# Side-chain replacements in a minibinder against a transposase IS200-like protein

The starting design was a 76-residue helical minibinder, set against a transposase IS200-like domain-containing protein from a Verrucomicrobiota bacterium.

Target sequence: MYQRFNRRRPAEGVFVCRGQSTIVFVTACSRKRKPVLDNPIFHAALIDSWREASSWLVGFYLIMPDHVHLFCAPSDESHEIETWVTFWKRCLRRRLKTAEQLFQAHSFHHRLRQNESYSEKWNYVRMNPVRAGLVTDPDEWPYQGALNELDW

Starting binder: NEELEKELEELLKEFRQFLKFAFEYMKDLIEVIKDSEDDESRETAREFLKEEIRAFIKNTKKYKKEIEEIKKKIKQ

Folding the sequences together gives this model.
């Protein structure tokens, strides 16, 4: 019996470190900022790669043509975030059947501070396709979603 | 007129939230530029910051125009 991570509730699979937020905002940029990520094949492979890389749970995410934004939090048996990022990038290359490095070697990480709201920051981030002129309504952008509920 | 005043209040709240989070995101990018250990990441963060500043200016002008249009309707 298989059940996908995107059906897990935050209280069941997300822990918060005492005195610090455990939600991290990650940005992974394509090599040379090539605008090649906003397509259905990449989208499906990325989701499957994140489901395989279960030491962190992905919440809201957004795929832009040349970079990916995601919010993530450690699971019960989490590893260091860089190890987790390296792992899902490798899973993604395998699923796309390519040896080519799609992403720049390092990603941007920002741990949300206690005075920062996850839902409000997502509401800002989700407007990026509108600000970029790709769509007029953020809900029209197909390359976005939520895999797990992180705000408990 | 009451409906227009409610619309203005909601737009002003939206504008304030936009300003808050745009500024926070620009600050986060500045921290990446300062703390980055490699040239590629630093250069990419600088490019993102420039793009974010341009978007900030464009959207601020859009909000100001919309606010002024509603204010004109209220005065009529």
């Amino acid at each position: 019996m298989y059940q996908r991570f995107n059906r897990r509730r935050p209280a069941e699979g997300v822990f918060v470190c005492r005195g610090q937020s455990t939600i991290v905002f990650v940005t992974a940029c394509s090599r040379k900022r090539k605008p090649v990520l906003d397509n259905p094949i990449f989208h499906a492979a990325l989701i499957d790669s994140w489901r395989e890389a279960s030491s962190w749970l992905v919440g809201f995410y957004l795929i832009m043509p040349d970079h990916v934004h995601l919010f993530c939090a450690p699971s019960d048996e989490s590893h260091e975030i860089e190890t987790w990022v390296t792992f899902w990038k490798r899973c993604l290359r395998r699923r796309l059947k390519t040896a080519e490095q799609l992403f720049q070697a390092h990603s941007f990480h920002h741990r949300l501070r206690q005075n920062e709201s996850y839902s409000e920051k997502w509401n800002y981030v989700r407007m990026n396709p509108v600000r970029a002129g790709l769509v007029t309504d953020p809900d029209e952008w197909p390359y976005q979603g939520a895999l797990n509920e992180l705000d408990w | 007129n009451e409906e227009l005043e409610k619309e203005l209040e909601e737009l002003l709240k939206e504008f304030r939230q936009f300003l808050k989070f745009a500024f926070e995101y620009m600050k986060d990018l500045i921290e990446v530029i300062k703390d980055s250990e490699d040239d590629e990441s630093r250069e990419t963060a600088r490019e993102f910051l420039k793009e974010e500043i341009r978007a900030f200016i464009k959207n601020t002008k859009k909000y100001k125009k919309e606010i002024e249009e509603i204010k004109k309707k209220i005065k009529q």

All structures and binding outcomes here are computed predictions, with no measured affinities behind them.

On the binder's first helix, Phe18, Phe21 and Ala22 gathered around Tyr124 on a target helix, while Asp28 and Glu31 paired with the target's Arg113. On its second helix, Thr44, Ala45 and Phe48 covered Phe108 on a target strand, and Glu47 and Glu51 paired with Arg33 in a target loop. Each trial altered the best design so far, called the reference.

## Trial 1: glutamate in place of Asp28

Predicted affinity turned out higher with glutamate in place of Asp28, on the binder's first helix. The aspartate had rested on the target's His110 and formed salt bridges with Arg113 and Lys121. Glutamate kept the Lys121 bridge and added a hydrogen bond to His110, probably through its longer reach. Although both it and the binder's Glu31 lost touch with Arg113, this variant became the reference.

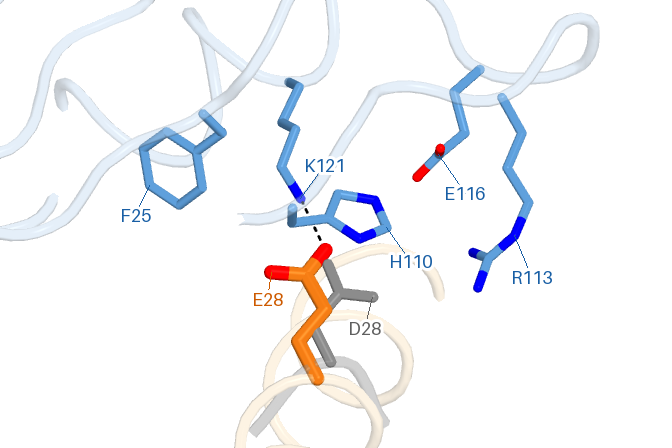
Glutamate (orange) in place of Asp28 (gray), with target residues in blue, including His110, Arg113 and Lys121. These views use one predicted model apiece and draw its polar contacts as dashes; the discussion ignores those that don't recur across predictions.

## Trial 2: aspartate in place of Glu40

With aspartate in place of Glu40, on the second helix, affinity was estimated to be far below that of the reference. Glutamate had lain against the target's Gln104, which the shorter side chain hardly reached. So small a change in contact did not explain so large a drop. The reference stood.

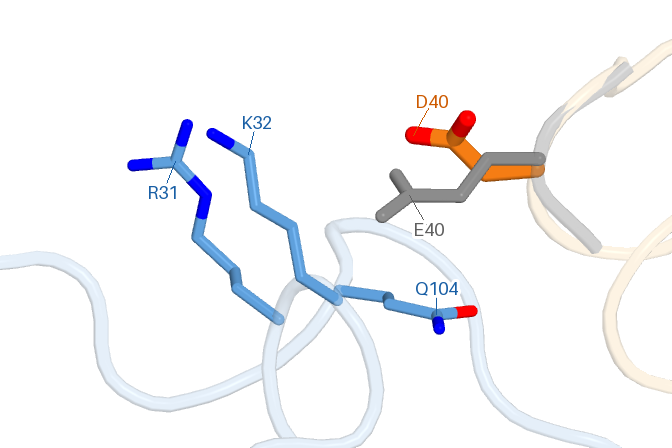
Aspartate in place of Glu40, near the target's Arg31, Lys32 and Gln104.

## Trial 3: lysine in place of Ala45, valine in place of Glu52

For lysine in place of Ala45 together with valine in place of Glu52, the model indicated severely impaired binding. No reliable bound arrangement emerged. Lysine may have been too bulky where alanine had fitted against the target's Phe108, and valine could not reproduce glutamate's hydrogen bond to the target's Tyr124. Either could have been responsible, and both were dropped.

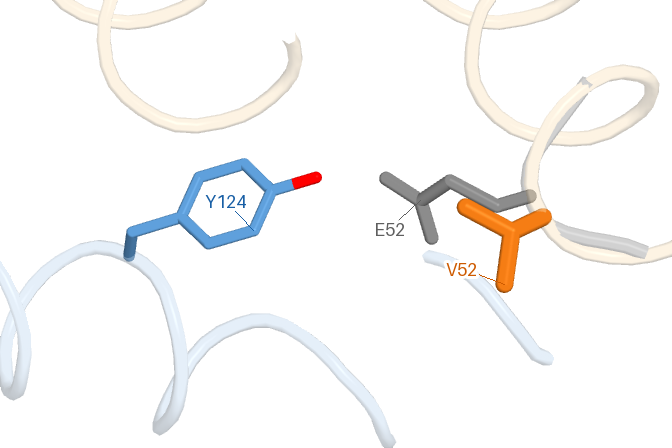
Valine in place of Glu52 beside the target's Tyr124, with the variant laid onto the earlier design's pose.

## Trial 4: valine in place of Glu47

Valine in place of Glu47 left the binder's predicted hold much looser. The glutamate had formed a salt bridge with the target's Arg33, and without it the binder could not be placed with confidence. That charge pair seemed important to this reference, which was retained.

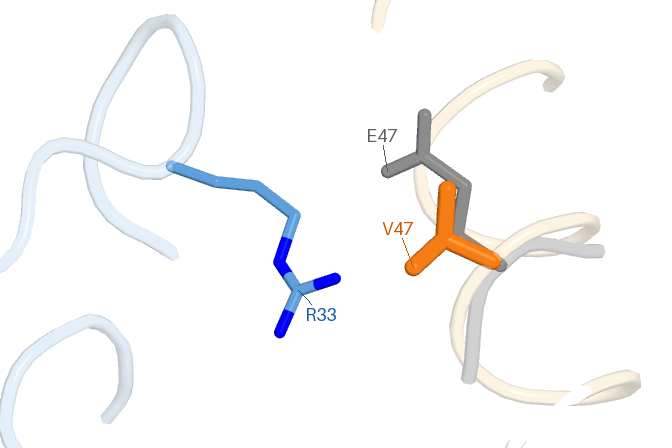
Valine in place of Glu47, near the target's Arg33.

## Trial 5: glycine in place of Ala22, leucine in place of Phe48

When glycine in place of Ala22 and leucine in place of Phe48 were modeled together, the complex was greatly destabilized. Its geometry became uncertain. Alanine had touched the target's Tyr124, and phenylalanine had spanned the target's Cys29, Arg33, His67 and Phe108. Both replacements removed bulk, and glycine also tends to weaken helices, but their effects could not be separated. Neither was kept.

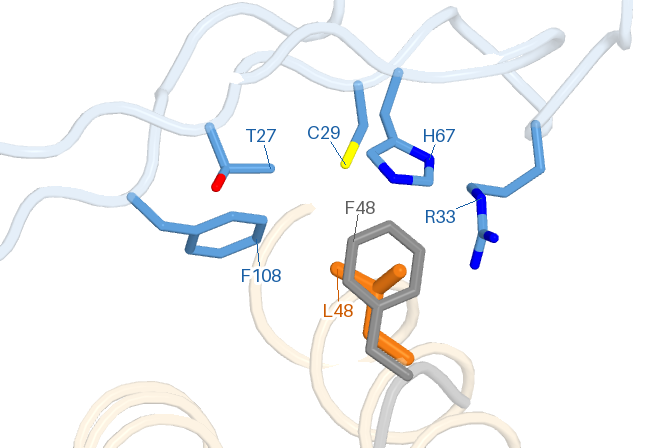
Leucine in place of Phe48, among the target's Cys29, Arg33, His67 and Phe108.

## Trial 6: tyrosine in place of Phe21

Computed affinity came out higher with tyrosine in place of Phe21, on the first helix. The ring still lay against the target's Glu120, Lys121 and Tyr124, and the new hydroxyl allowed a hydrogen bond to Glu120. Adding a polar partner without giving up packing probably accounted for the gain. This variant became the reference.

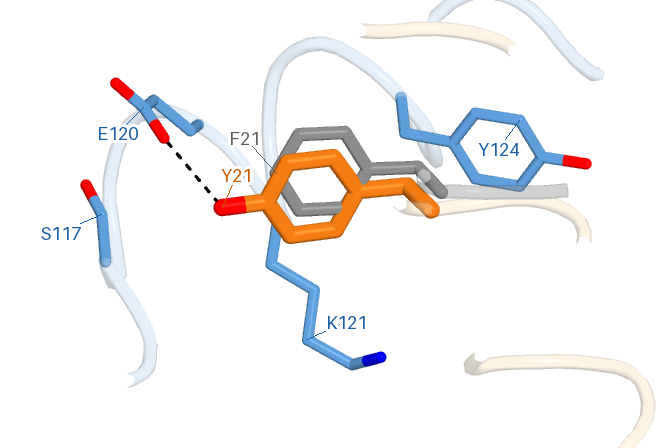
Tyrosine in place of Phe21, with the target's Ser117, Glu120, Lys121 and Tyr124.

## Trial 7: arginine in place of Glu24 and Glu52

With arginine in place of both Glu24 and Glu52, estimated affinity fell far below that of the reference. No trustworthy complex was obtained. Reversing the charge at position 24 might have eased repulsion from the target's Glu116, but the variant also gave up the glutamate that hydrogen-bonded to the target's Tyr124. The cause remained unresolved, and the reference stood.

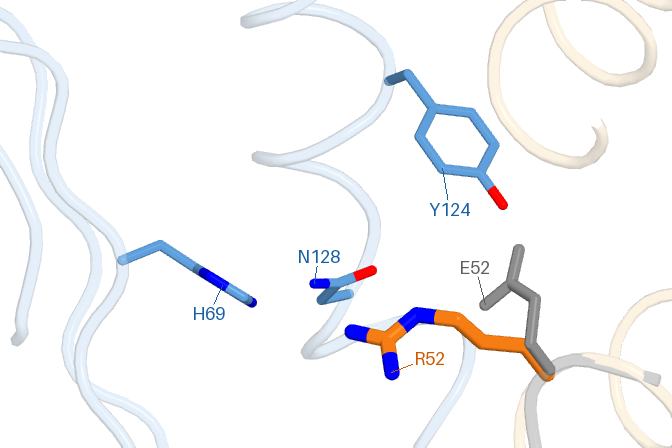
Arginine in place of Glu52 near the target's His69, Tyr124 and Asn128, with the variant laid onto the earlier design's pose.

## Trial 8: methionine in place of Tyr25, arginine in place of Glu51

The model predicted improved binding for methionine in place of Tyr25 combined with arginine in place of Glu51. The binder's tyrosine had rested on the target's Phe25, and flexible methionine reached both that ring and Tyr124. At position 51, a salt bridge to the target's Arg33 gave way to one with Asp66, despite leaving the new arginine near Arg33's like charge.

Elsewhere on the binder, Tyr21 gained a hydrogen bond to the backbone of the target's Ser117, Glu31 regained its bridge to Arg113, and Glu47 lost its bridge to Arg33. Neither replacement could be credited alone, and both were carried forward.

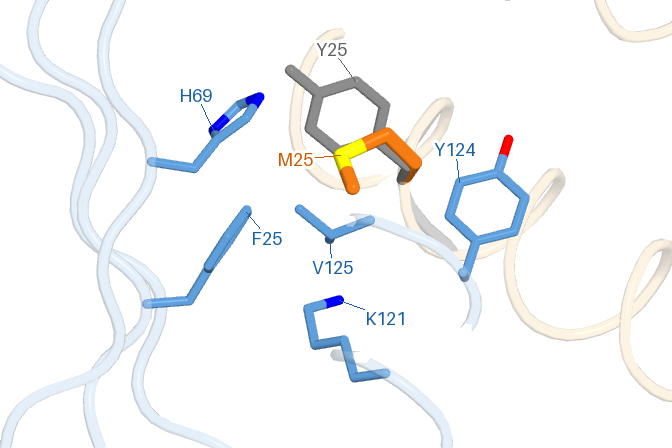
Methionine in place of Tyr25, near the target's Phe25, Tyr124 and Val125.

## Trial 9: aspartate in place of Glu40, valine in place of Glu47

Aspartate in place of Glu40 with valine in place of Glu47 left the predicted hold about as it was. Aspartate again only grazed the target's Gln104, valine lay against Arg33 as glutamate had, and the binder's Gln17 picked up the target's Glu120.

Each replacement had been very costly in an earlier reference. Glu47 now had no salt bridge to lose, which may explain the tolerance for valine, but the tolerance for aspartate had no evident cause. The pair was not adopted.

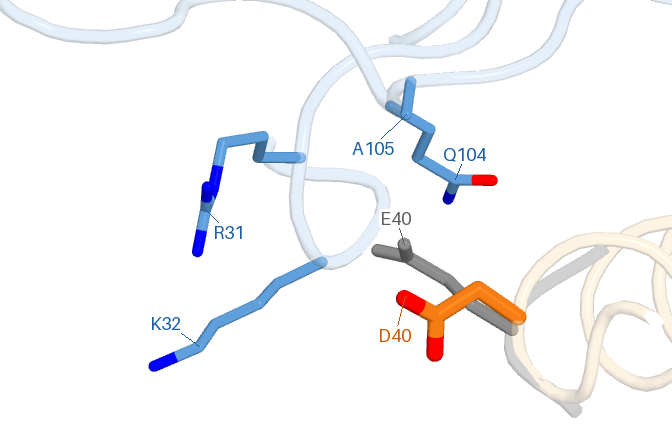
Aspartate in place of Glu40, with the target's Arg31, Lys32, Gln104 and Ala105.

## Trial 10: histidine in place of Phe18, lysine in place of Glu40

Modeling histidine in place of Phe18 with lysine in place of Glu40 strongly destabilized the complex. The binder found no dependable position. Histidine offered a smaller, more polar ring where phenylalanine had met the target's Tyr124, and lysine reversed the charge beside the target's Gln104. Either might have done the damage, and the reference was unchanged.

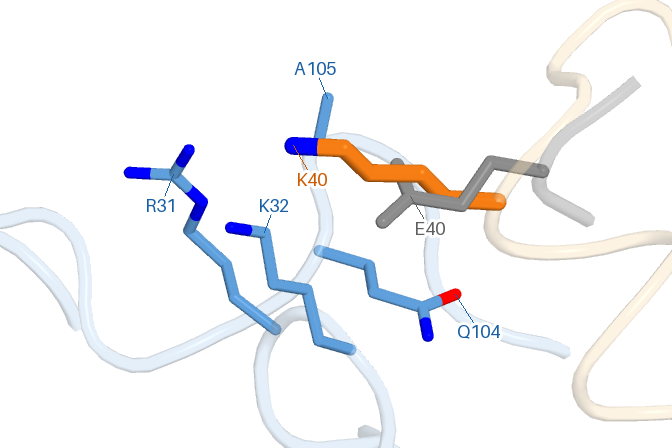
Lysine in place of Glu40 near the target's Arg31, Lys32 and Gln104, with the variant laid onto the earlier design's pose.

## Trial 11: glycine in place of Glu28, tyrosine in place of Asp38, aspartate in place of Glu43

Predicted affinity turned out far lower with glycine in place of Glu28, tyrosine in place of Asp38 and aspartate in place of Glu43. The binding mode could not be established. Asp38 and Glu43 had only brushed the target's His106 and Arg33, respectively, whereas Glu28 had engaged His110 and Lys121. Losing that side chain was the likeliest cause, though it was not tested alone. All three were discarded.

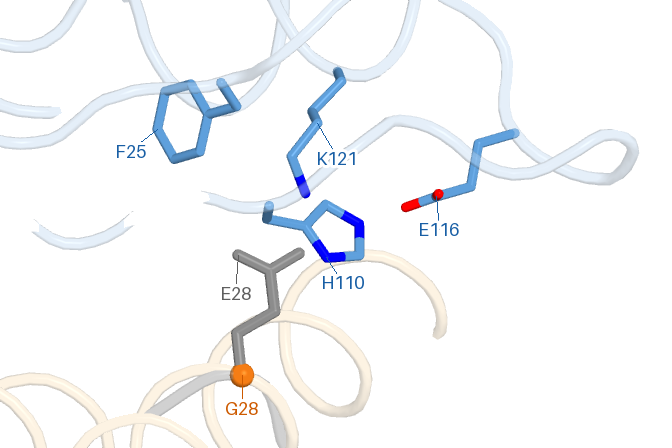
Glycine in place of Glu28 near the target's His110 and Lys121, with the variant laid onto the earlier design's pose.

## Trial 12: isoleucine in place of Glu24, glutamate in place of Lys27, aspartate in place of Glu40

With isoleucine in place of Glu24, glutamate in place of Lys27 and aspartate in place of Glu40, affinity was estimated to exceed that of the reference. Isoleucine turned a close approach of like charges into packing against the target's Glu116. Position 27, previously without a steady partner, formed a salt bridge with the target's Arg113.

Asp40 again made little contact with the target's Gln104, and the binder's Glu28 lost a hydrogen bond to His110. Better charge matching along the first helix plausibly explained the gain, though no replacement was isolated. All three entered the reference.

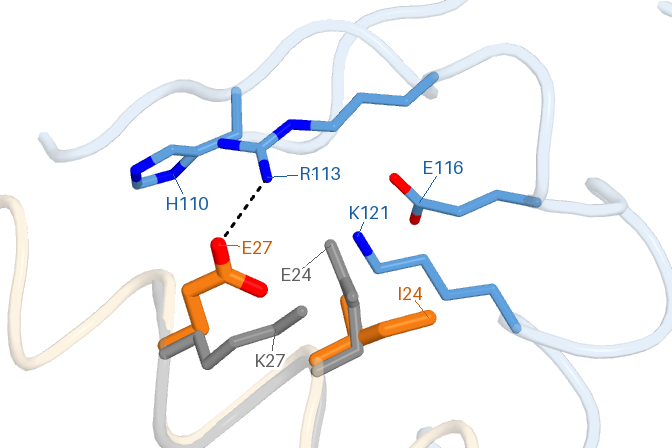
Isoleucine in place of Glu24 and glutamate in place of Lys27, near the target's Arg113 and Glu116.

## Trial 13: aspartate in place of Thr44

For aspartate in place of Thr44, on the second helix, the model indicated greatly impaired binding. Threonine had packed against the target's Cys29 and Phe108 while hydrogen-bonding to Arg33 and Gln104. The binder shifted, leaving aspartate touching only Gln104, and its Glu43 lost a salt bridge to Arg33. A carboxylate apparently fitted poorly in these particular surroundings. The reference stood.

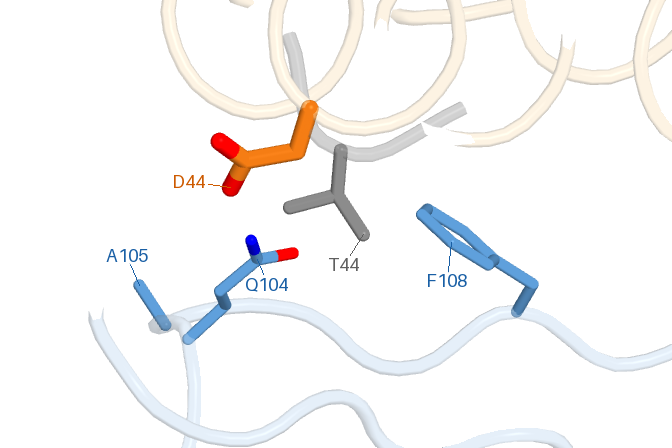
Aspartate in place of Thr44 near the target's Gln104 and Phe108, with the old binder laid onto the new pose.

## Trial 14: leucine in place of Phe48

Leucine in place of Phe48 left the expected hold essentially unchanged. It made only glancing contact with the target's Cys29, His67 and Phe108, which the ring had covered. New packing of the binder's Met25 on the target's Val125, and of Thr44 on Arg33, may have compensated. This hinted that glycine had contributed to the loss in trial 5, although the reference had changed since. Phenylalanine stayed.

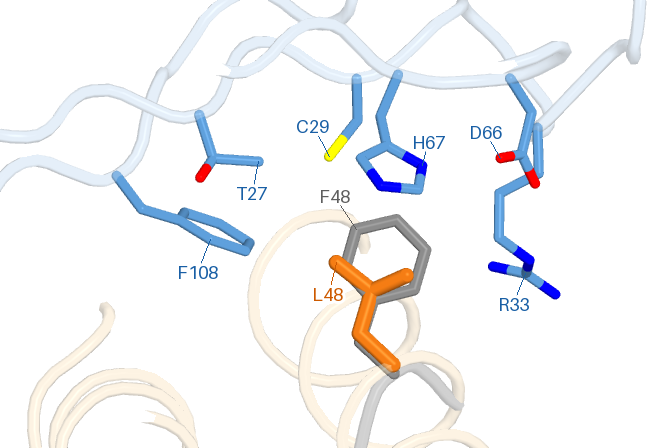
Leucine in place of Phe48, with the target's Thr27, Cys29, His67 and Phe108.

## Trial 15: tyrosine in place of Glu28

When tyrosine in place of Glu28 was modeled, the complex was destabilized. Tyrosine lay along the target's Phe108, His109 and His110 and hydrogen-bonded to the His109 backbone. However, the salt bridge to Lys121 disappeared, as did packing of the binder's Met25 on Tyr124 and Leu29 on Phe108. The ring's new contacts apparently did not repay these losses, and glutamate was retained.

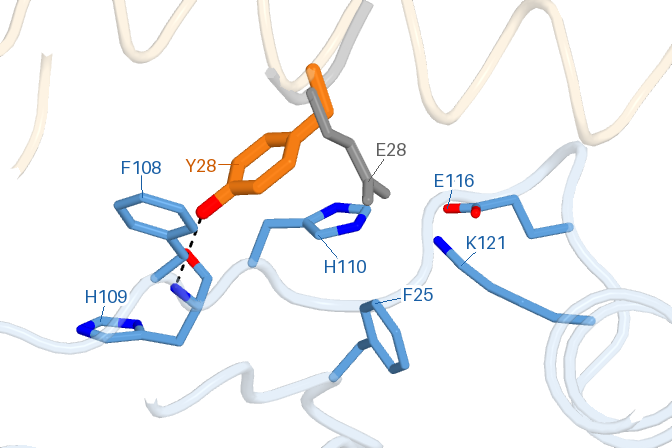
Tyrosine in place of Glu28, near the target's Phe108, His109, His110 and Lys121.

## Trial 16: aspartate in place of Thr44, leucine in place of Phe48

Computed affinity came out about the same with aspartate in place of Thr44 and leucine in place of Phe48. This time aspartate touched the target's Cys29, hydrogen-bonded to Gln104 and formed a salt bridge with Arg33, while leucine rested on His67. Leucine thus offset the large penalty of trial 13, perhaps because a smaller neighbor one helical turn away let the carboxylate settle. With no net gain, the reference stood.

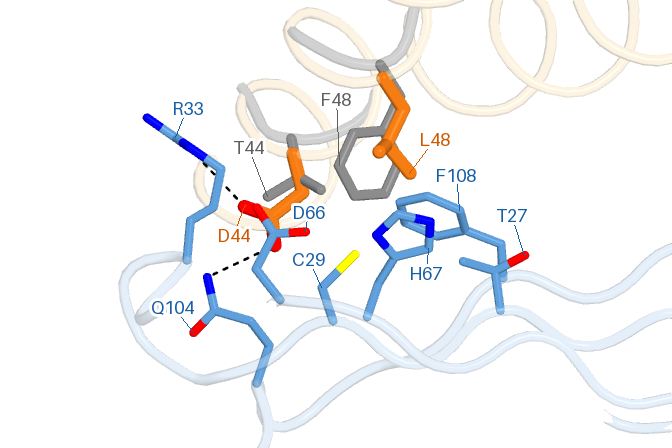
Aspartate in place of Thr44 and leucine in place of Phe48, near the target's Cys29, Arg33, His67 and Gln104.

## The final design

The best design came from trial 12 and was predicted to bind far better than the start, with a confidently modeled interface. It carried Tyr21, Ile24, Met25, Glu27, Glu28, Asp40 and Arg51.

Final binder: NEELEKELEELLKEFRQFLKYAFIMMEELIEVIKDSEDDDSRETAREFLKREIRAFIKNTKKYKKEIEEIKKKIKQ

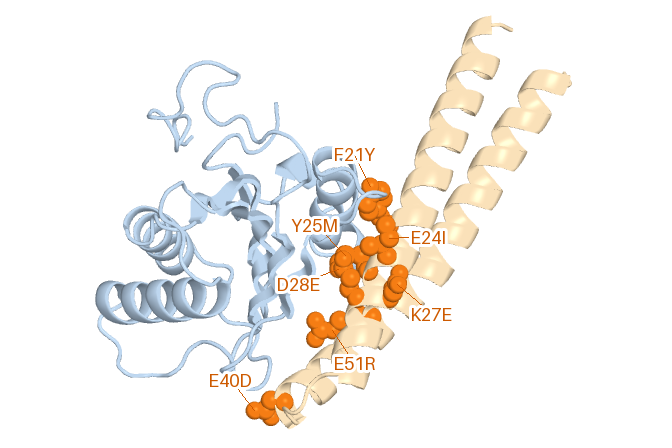
The final complex, with the target pale blue, the binder pale orange and the side chains that differ from the start as orange spheres.

## What this target wants from a binder

The predictions favored a first helix that surrounded the target's Tyr124 with Phe18, Tyr21, Ala22 and Met25, with the tyrosine also hydrogen-bonding to the target's Glu120. Further along, the preferred design had a nonpolar residue at position 24 against the target's Glu116, and acids at 27 and 31 facing Arg113. At binder position 28, glutamate did better than aspartate or tyrosine, reaching both His110 and Lys121 on the target.

On the second helix, the models favored keeping Thr44 and the small Ala45 over the target's Phe108, with phenylalanine or leucine at 48. Arg51 paired with the target's Asp66, and Glu52 with Tyr124. Several of these choices were tested only in combination or never varied.

The predictions argued against aspartate at 44 while Phe48 remained, and against removing Glu47 while it bridged to the target's Arg33. Variants that introduced glycine into the first helix or replaced Glu52 also fared badly, though always alongside other changes. Positions 40, 44 and 47 each responded differently as the rest of the binder changed, so a replacement was best judged in the design that would carry it.